# Refining an antibody Fv against a cyclophilin-like domain

The surface covered by this antibody Fv was a patch of strands and loops where a histidine, a leucine and a tryptophan lay among charged and polar side chains. It belonged to a cyclophilin-like domain-containing protein from Alphaproteobacteria. Every structure and outcome here was computed, so the effects on binding are plausible estimates with no measurements behind them.

Target sequence: MAQEQIRISSDWGEVTATLADNKAAHALLEMLPLTIDMRDHLRQEKTGHLPSDLPELTRQRDFSTGTLGLWNSNHVVIYYSSGSVPAPGIIILGQITGDVSVFDQPGNVTVELTRLD

Starting Fv: VH: EVQLVESGGGLVQPGGSLRLSCAASGFTISDDYIHWVRQAPGKGLEWVAYIYLDMDYISYADSVKGRFTISADTSKNTAYLQMNSLRAEDTAVYYCAREDNDSNSPIAGFSLYWGQGTLVTVSS VL: DIQMTQSPSSLSASVGDRVTITCRASQSIGDKLAWYQQKPGKAPKLLIYSASSLQSGVPSRFSGSRSGTDFTLTISSLQPEDFATYYCQQRKIGYPITFGQGTKVEIK

The predicted pose of the binder on its target:
């Protein structure tokens, strides 16, 4: 599949991400546009609920700064630092290609995910 | 005022079951990690499990996997530890603890608030 | 899993002595280390968070330091109320929580 790009917009700024070439990332793309209320998790990541589950794939525990991940089947995560999650891990949905540090601040943020076409 | 109160400890035979409760006040349990930490008589601290409801993060120590289940009821602001197939080595005081997840807090990621503990004795 | 090797397991010291307790992590944990004090019959009390930061209300004779994977709790001048057991705890996100084995500090 061609790599699709998405826009992640918030009051703190806007970044783009390149989606991974997998069925979970494709399913996310089919849900867009979305508005997601995101919470901060331990100054490592922003996390929010999706309206429905994404399909299961191979998971990994480690992530890098800028990873767009999926916890469980329906928690989208923006990682603004590197680290690990507990088993069974996350599905990689994509990689933020802009300045993810706009999310490296405390508190909640509402984001809008849209296709970048 | 943040408080955690454990209950449900007691004497039980090997192979038996108990359910511990951790009633929380002064904060919403779905916003933070709730841990169970145990201490066998005369021994050190051993982490047992945590739950972070907002993300459905649940984790267990290897020593209790498959036997213990952590859960929470947000309507009662209470976390639970269901302990099945109990063994003598599970004898301990069980504490619940709150790990702060507020990103503005300097202690985020560490456990400031602990309950007083509840004793579980597994003996014939 | 991350193993925390704490030493010594016990020590005896006099009031006024400098006491040093160490923990070594089996892999890098950054600053994700806390020190707790526990007195008999009581829940643990947080002393040091983030390896070296002193919790509010904790006397300044307590300090923590880090060198790589080696962590140290120091009591600069031991007081009678410092008779307790001390634990280090790592909290590397994504890993099971582990404590050191504990150090019982006894007054001579």
């Amino acid at each position: 599949m061609a790599q699709e790009q998405i826009r992640i917009s918030s009051d703190w700024g806007e970044v783009t991400a390149t989606l991974a070439d997998n069925k979970a990332a494709h399913a996310l793309l089919e849900m867009l546009p979305l508005t997601i209320d995101m919470r901060d998790h331990l100054r490592q990541e922003k996390t929010g609920h999706l309206p429905s589950d994404l399909p299961e794939l191979t998971r990994q525990r480690d992530f890098s700064t800028g990873t767009l991940g999926l916890w469980n089947s329906n928690h989208v995560v923006i990682y603004y630092s590197s680290g690990s999650v507990p088993a069974p891990g996350i599905i990689i949905l994509g990689q933020i290609t802009g300045d993810v540090s706009v999310f490296d601040q405390p508190g909640n943020v509402t984001v809008e995910l849209t296709r970048l076409d | 005022e943040v408080q955690l109160v454990e209950s449900g400890g007691g004497l039980v035979q090997p192979g038996g079951s108990l359910r511990l409760s951790c009633a929380a006040s002064g904060f919403t349990i779905s916003d933070d990690y709730i841990h169970w930490v145990r201490q066998a008589p005369g021994k050190g601290l051993e982490w047992v499990a945590y739950i972070y409801l907002d993300m459905d993060y649940i984790s267990y120590a290897d020593s209790v996997k498959g036997r213990f289940t952590i859960s929470a009821d947000t309507s009662k602001n209470t976390a639970y530890l269901q302990m099945n197939s109990l063994r003598a080595e599970d004898t301990a005081v069980y504490y619940c603890a709150r790990e702060d997840n507020d990103s503005n807090s300097p202690i985020a990621g560490f456990s400031l608030y602990w309950g007083q503990g509840t004793l579980v004795t597994v003996s014939s | 899993d991350i193993q925390m090797t704490q030493s010594p397991s016990s020590l005896s010291a006099s009031v006024g002595d400098r006491v040093t307790i160490t923990c070594r992590a089996s892999q890098s944990i950054g600053d994700k280390l806390a020190w707790y004090q526990q007195k008999p019959g009581k829940a643990p009390k947080l002393l040091i968070y983030s390896a070296s930061s002193l919790q509010s209300g904790v006397p300044s004779r307590f300090s923590g330091s880090r060198s790589g994977t080696d962590f140290t709790l120091t009591i600069s001048s031991l007081q009678p109320e410092d008779f307790a057991t001390y634990y280090c705890q790592q909290r590397k996100i994504g890993y099971p929580i582990t404590f050191g084995q504990g150090t019982k500090v006894e007054i001579k």

Residues are numbered sequentially along each chain. At the start, heavy-chain Tyr33, Tyr52 and Tyr57 gathered around target His41, while heavy-chain Asn101 and light-chain Ile93 lay against target Leu42. Each mutant was built from and compared with the best design so far, called the reference.

## Heavy-chain T28S and light-chain S53R/I93K/Y95F

Together, these four replacements were predicted to be damaging. The mutant could not be placed reliably on the target. Of the original residues, only Ile93 in CDR-L3 had substantial contacts, resting against target Leu42 and Gln44. Tyr95 grazed the surface, and Thr28 and Ser53 had no lasting partners. A charged lysine beside Leu42 was a plausible culprit, but its effect could not be separated from the others.

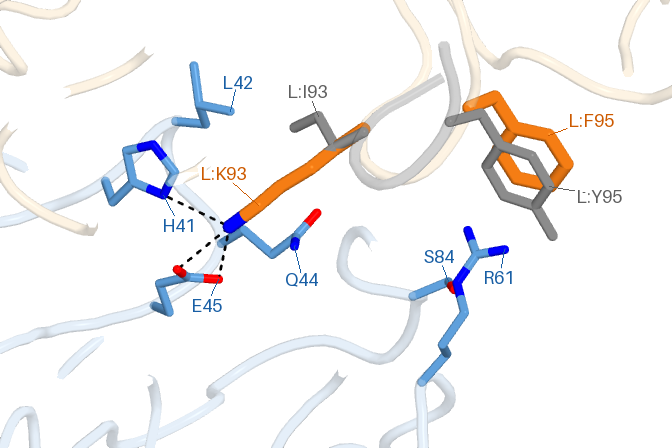
Light-chain I93K/Y95F near target Leu42, Gln44, Arg61 and Ser84, with old side chains in gray, new ones in orange and target residues in blue. These views use one predicted model apiece and draw its polar contacts as dashes; some don't hold up in repeat predictions, and the text doesn't count them.

## Light-chain R91V

The prediction for R91V was also damaging, and its binding mode was uncertain. Arg91 in CDR-L3 had only brushed target Leu42, so direct contacts did not explain the loss. The long, charged side chain may have supported neighbouring loops in a way that valine could not.

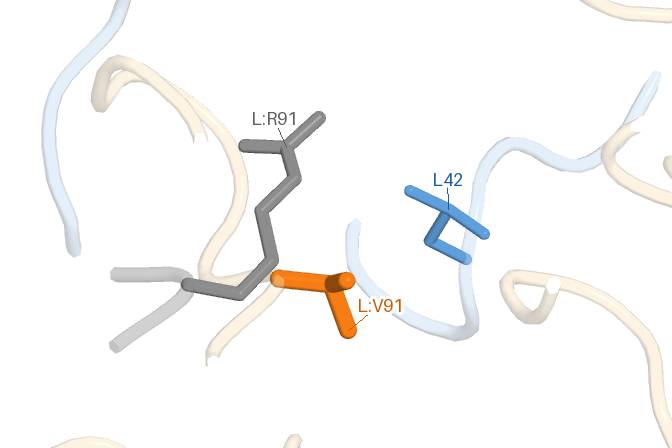
Light-chain R91V beside target Leu42.

## Light-chain I93T

Threonine at this CDR-L3 position was predicted to be damaging on its own. The packing of Ile93 against target Leu42 and Gln44 gave way to an arrangement too uncertain to interpret. Threonine keeps isoleucine's branching but introduces a hydroxyl, which may have been a poor neighbour for the nonpolar Leu42.

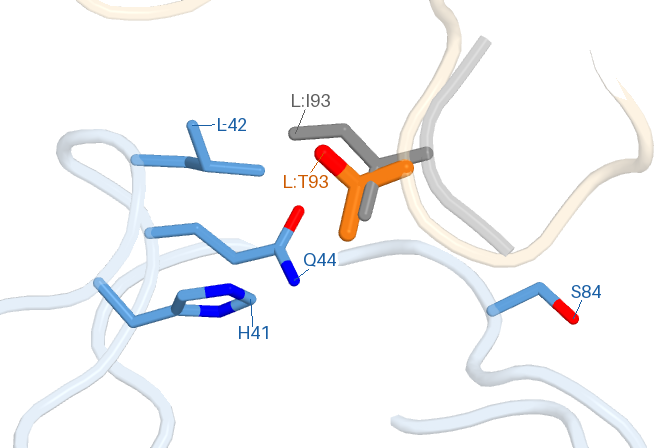
Light-chain I93T with target His41, Leu42, Gln44 and Ser84.

## Light-chain K32R

K32R was predicted to be advantageous and became the reference. Lys32 in CDR-L1 had no consistent partner, whereas arginine hydrogen-bonded to the backbone of target Leu42 and Arg43. Both residues are positive, so the gain probably came from arginine's longer reach and its several hydrogen-bond donors. Meanwhile, heavy-chain Ser103 traded packing on target Asp40 and Pro106 for hydrogen bonds to the Asp40 and Gly107 backbones and to Asn108.

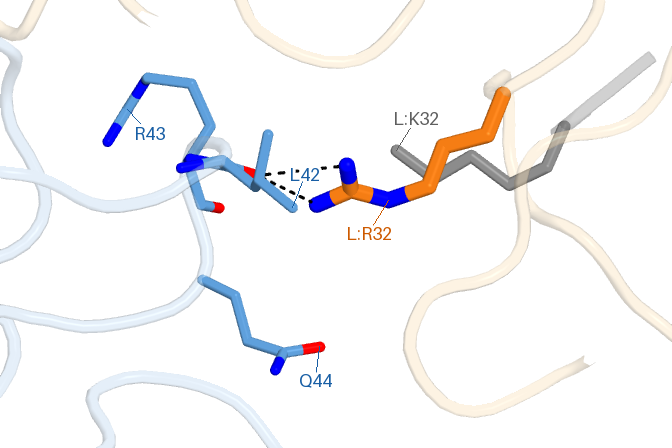
Light-chain K32R alongside target Leu42, Arg43 and Gln44.

## Heavy-chain M55R

This replacement was predicted to be tolerated, with no clear change, and was not kept. Met55 in CDR-H2 had contacted target His41, Thr47, Trp71 and His75, and its backbone had hydrogen-bonded to Trp71 and Asn72. Arginine still lay against His41 and Trp71, adding a salt bridge to Glu45 and a hydrogen bond to Thr47. However, the His75 contact and those backbone bonds disappeared, so gains and losses may have cancelled.

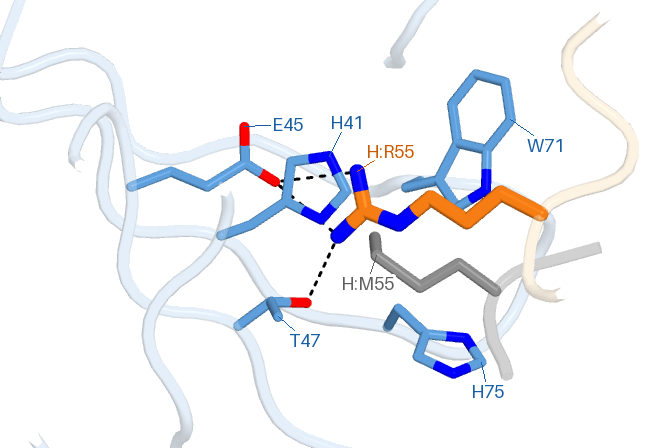
Heavy-chain M55R among target His41, Glu45, Thr47, Trp71 and His75.

## Heavy-chain L112F

Predicted to be tolerated but essentially neutral, L112F left the reference unchanged. Neither leucine nor phenylalanine at this CDR-H3 position touched the target consistently. Contacts appeared elsewhere, including a salt bridge from heavy-chain Asp31 to target Arg39, without any clear overall benefit.

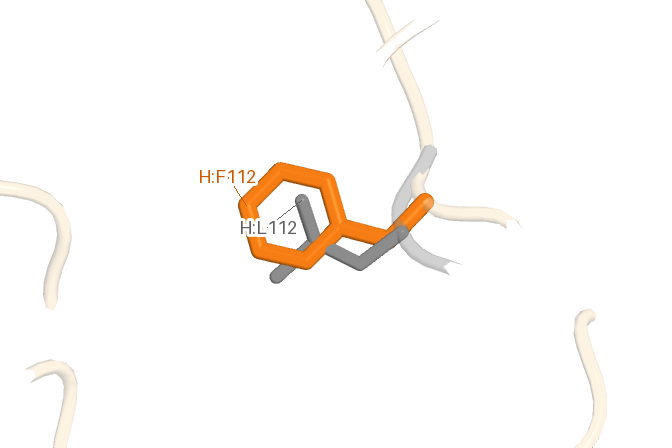
Heavy-chain L112F, with no target residue near enough to be drawn.

## Heavy-chain E99Q/I107N and light-chain R32K/I93K

This combination was predicted to be severely damaging, leaving no dependable model of the complex. It undid the arginine that bonded to the target's Leu42 and Arg43 backbone, and again put lysine where Ile93 had met Leu42 and Gln44. In CDR-H3, Glu99 had only skimmed Leu42 and Ile107 had no regular contact. The light-chain changes were therefore the likelier causes, though this mutant could not establish that.

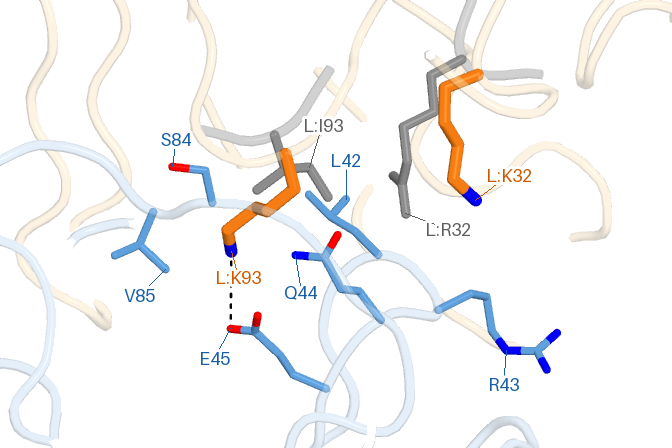
Light-chain I93K/R32K near target Leu42, Arg43, Gln44 and Ser84.

## Light-chain Y95Q

Glutamine here was predicted to be damaging. Tyr95 in CDR-L3 had lightly touched target Arg61 and Ser84, and glutamine kept only the faint Ser84 contact. A hydrogen bond from the heavy-chain Asp54 backbone to target His75 also vanished. These small changes explained little, although the tyrosine may have helped brace the binding loops.

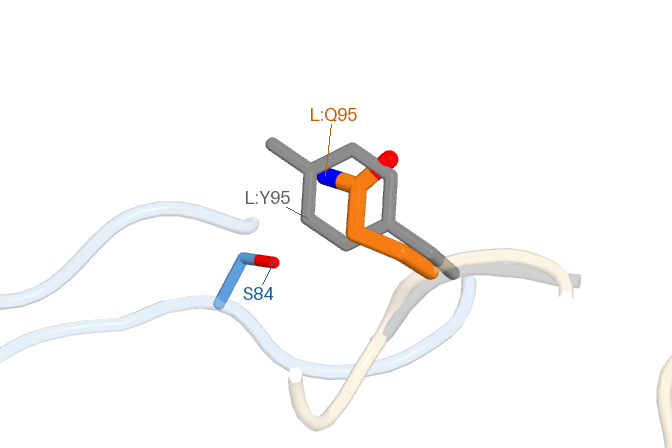
Light-chain Y95Q next to target Ser84.

## Heavy-chain M55R/E99L/I107E and light-chain I93A

As a set, these replacements were predicted to be advantageous, and all four entered the reference. Arg55 again paired with target Glu45 while lying against His41 and Trp71. Leu99, like the glutamate before it, only grazed target Leu42, and position 107 remained out of contact. Ala93 gave up isoleucine's packing, but its backbone hydrogen-bonded to that of target Ser84. Heavy-chain Tyr57 switched from packing on His41 and Trp71 to a hydrogen bond with Trp71, and heavy-chain Asn101 gained contacts with His41.

No single replacement could take the credit, and M55R alone had been neutral. Still, isoleucine's bulk was evidently dispensable in this setting, suggesting that polarity had been the trouble with threonine and lysine.

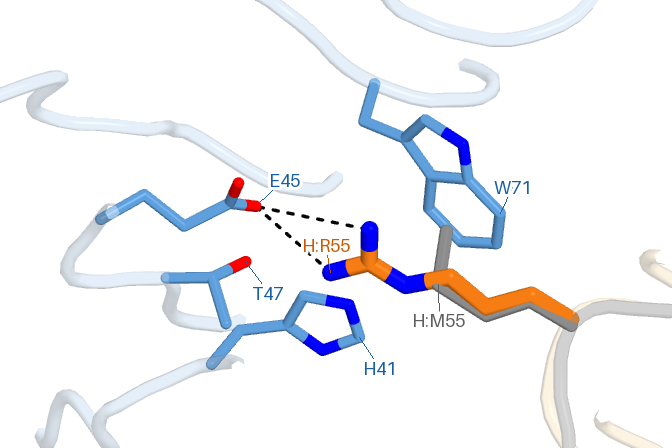
Heavy-chain M55R with target His41, Glu45, Thr47 and Trp71, the old binder laid onto the new pose.

## Heavy-chain S103D/N104E and light-chain R91F/G94A

The predicted effect of this group was strongly damaging, and no convincing binding mode emerged. Ser103 in CDR-H3 had rested on target Arg39 and hydrogen-bonded to Asp40, Gly107 and Asn108, while Asn104 made only glancing contacts. Two new acids near target Asp40 could have been repelled. In CDR-L3, Arg91 had by now bonded to the target's Leu42 backbone, which a phenylalanine side chain cannot do, and Gly94 had shared a backbone hydrogen bond with target Ser84. Any of these changes could have contributed.

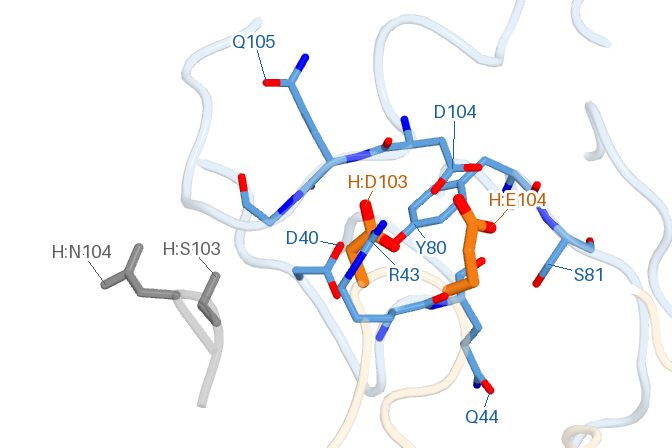
Heavy-chain S103D/N104E near target Asp40, Arg43 and Pro106, the mutant laid onto the earlier design's pose.

## Heavy-chain Y52R/N101G/D102E/A108M

These four were predicted to be highly damaging, with the Fv's position left unresolved. Asn101 in CDR-H3 had hydrogen-bonded to target Arg39, His41 and the Leu42 backbone while packing against the latter two. Glycine removed that side chain and probably loosened the loop. Y52R also took an aromatic ring away from His41. Asp102 and Ala108 had been marginal contacts, but the blame could not be apportioned.

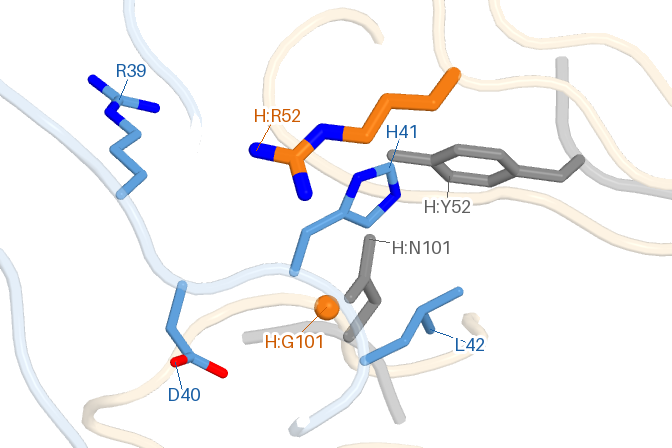
Heavy-chain N101G/Y52R with target Arg39, Asp40, His41 and Leu42.

## Heavy-chain N101Y

Even alone, N101Y was predicted to be severely damaging. No trustworthy arrangement replaced the asparagine's network with target Arg39, His41 and Leu42. A compact amide can both donate and accept hydrogen bonds at close range, whereas tyrosine was probably too large and carried its hydroxyl too far out. Together with the glycine-containing mutant, this suggested a need for both the right size and the right polar groups.

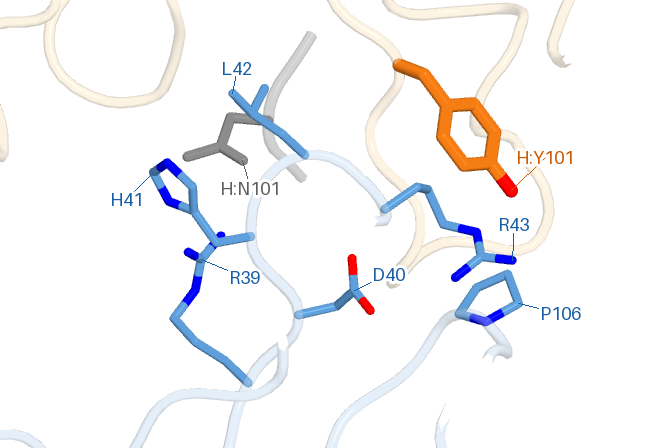
Heavy-chain N101Y near target Arg39, His41 and Leu42, the mutant laid onto the earlier design's pose.

## Heavy-chain R55N/D102R/S103Q and light-chain R91S

This mutant, too, was predicted to be very damaging, and its placement was unreliable. Asparagine could not reproduce Arg55's salt bridge to target Glu45, and serine was probably too short for Arg91's bond to the Leu42 backbone. D102R put a positive charge near target Arg39, while glutamine may have crowded the niche where Ser103 had bonded to Asp40, Gly107 and Asn108. Their separate effects remained unknown.

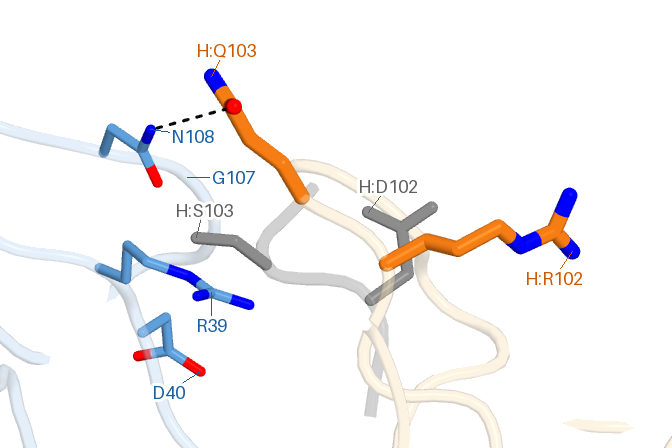
Heavy-chain S103Q/D102R beside target Arg39, Asp40, Gly107 and Asn108.

## Heavy-chain S111K

Lysine at this CDR-H3 position was predicted to be advantageous and was kept. Neither it nor the serine had a persistent target contact, so the benefit was presumably indirect, perhaps through loop shape. Heavy-chain Leu99 now packed against target Leu42, heavy-chain Pro106 met the target's own Pro106, and light-chain Arg32 gained a bond to the Leu42 backbone. Light-chain Arg91 lost its bond there, and the packing of Asn101 on His41 and of Arg32 on Gln44 faded.

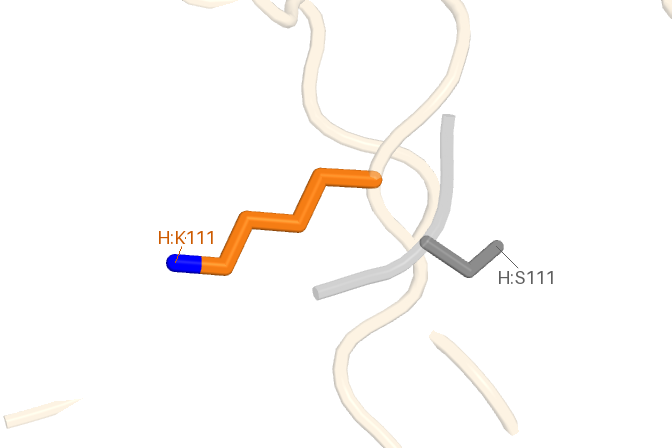
Heavy-chain S111K, with no target residue close enough to be shown.

## The resulting design and what the target wants

The best design carried heavy-chain M55R/E99L/I107E/S111K and light-chain K32R/I93A. It was predicted to be far better than the start, with a confidently modelled interface.

Final Fv: VH: EVQLVESGGGLVQPGGSLRLSCAASGFTISDDYIHWVRQAPGKGLEWVAYIYLDRDYISYADSVKGRFTISADTSKNTAYLQMNSLRAEDTAVYYCARLDNDSNSPEAGFKLYWGQGTLVTVSS VL: DIQMTQSPSSLSASVGDRVTITCRASQSIGDRLAWYQQKPGKAPKLLIYSASSLQSGVPSRFSGSRSGTDFTLTISSLQPEDFATYYCQQRKAGYPITFGQGTKVEIK

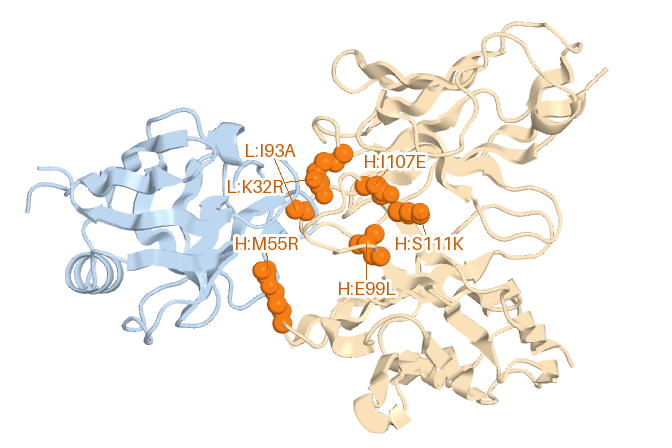
The whole final complex, with the target in pale blue, the binder in pale orange and side chains that differ from the start as orange spheres.

The predictions favored an interface centred on target His41 and Leu42. Heavy-chain Tyr33 and Tyr52 supplied aromatic packing for His41, while heavy-chain Leu99 and Ala108 gave Leu42 nonpolar company. The target backbone from Asp40 to Arg43 suited well-placed hydrogen-bond donors: a compact asparagine at heavy-chain 101, a small serine at heavy-chain 103 and a long arginine at light-chain 32.

Around that centre, heavy-chain Arg55 complemented target Glu45, heavy-chain Tyr57 bonded to Trp71, and a small nonpolar light-chain Ala93 fitted by Gln44 and Ser84. Arg55 and Ala93 were favored only as part of a combination. Lysine was preferred to serine at heavy-chain 111 despite lying outside the contact surface.

The predictions argued against bulk at heavy-chain 101, polar side chains at light-chain 93, and replacing light-chain Arg91 or Tyr95, however slight their contacts looked. Larger or acidic residues at heavy-chain 103 were also suspect, though they were tried only alongside other replacements.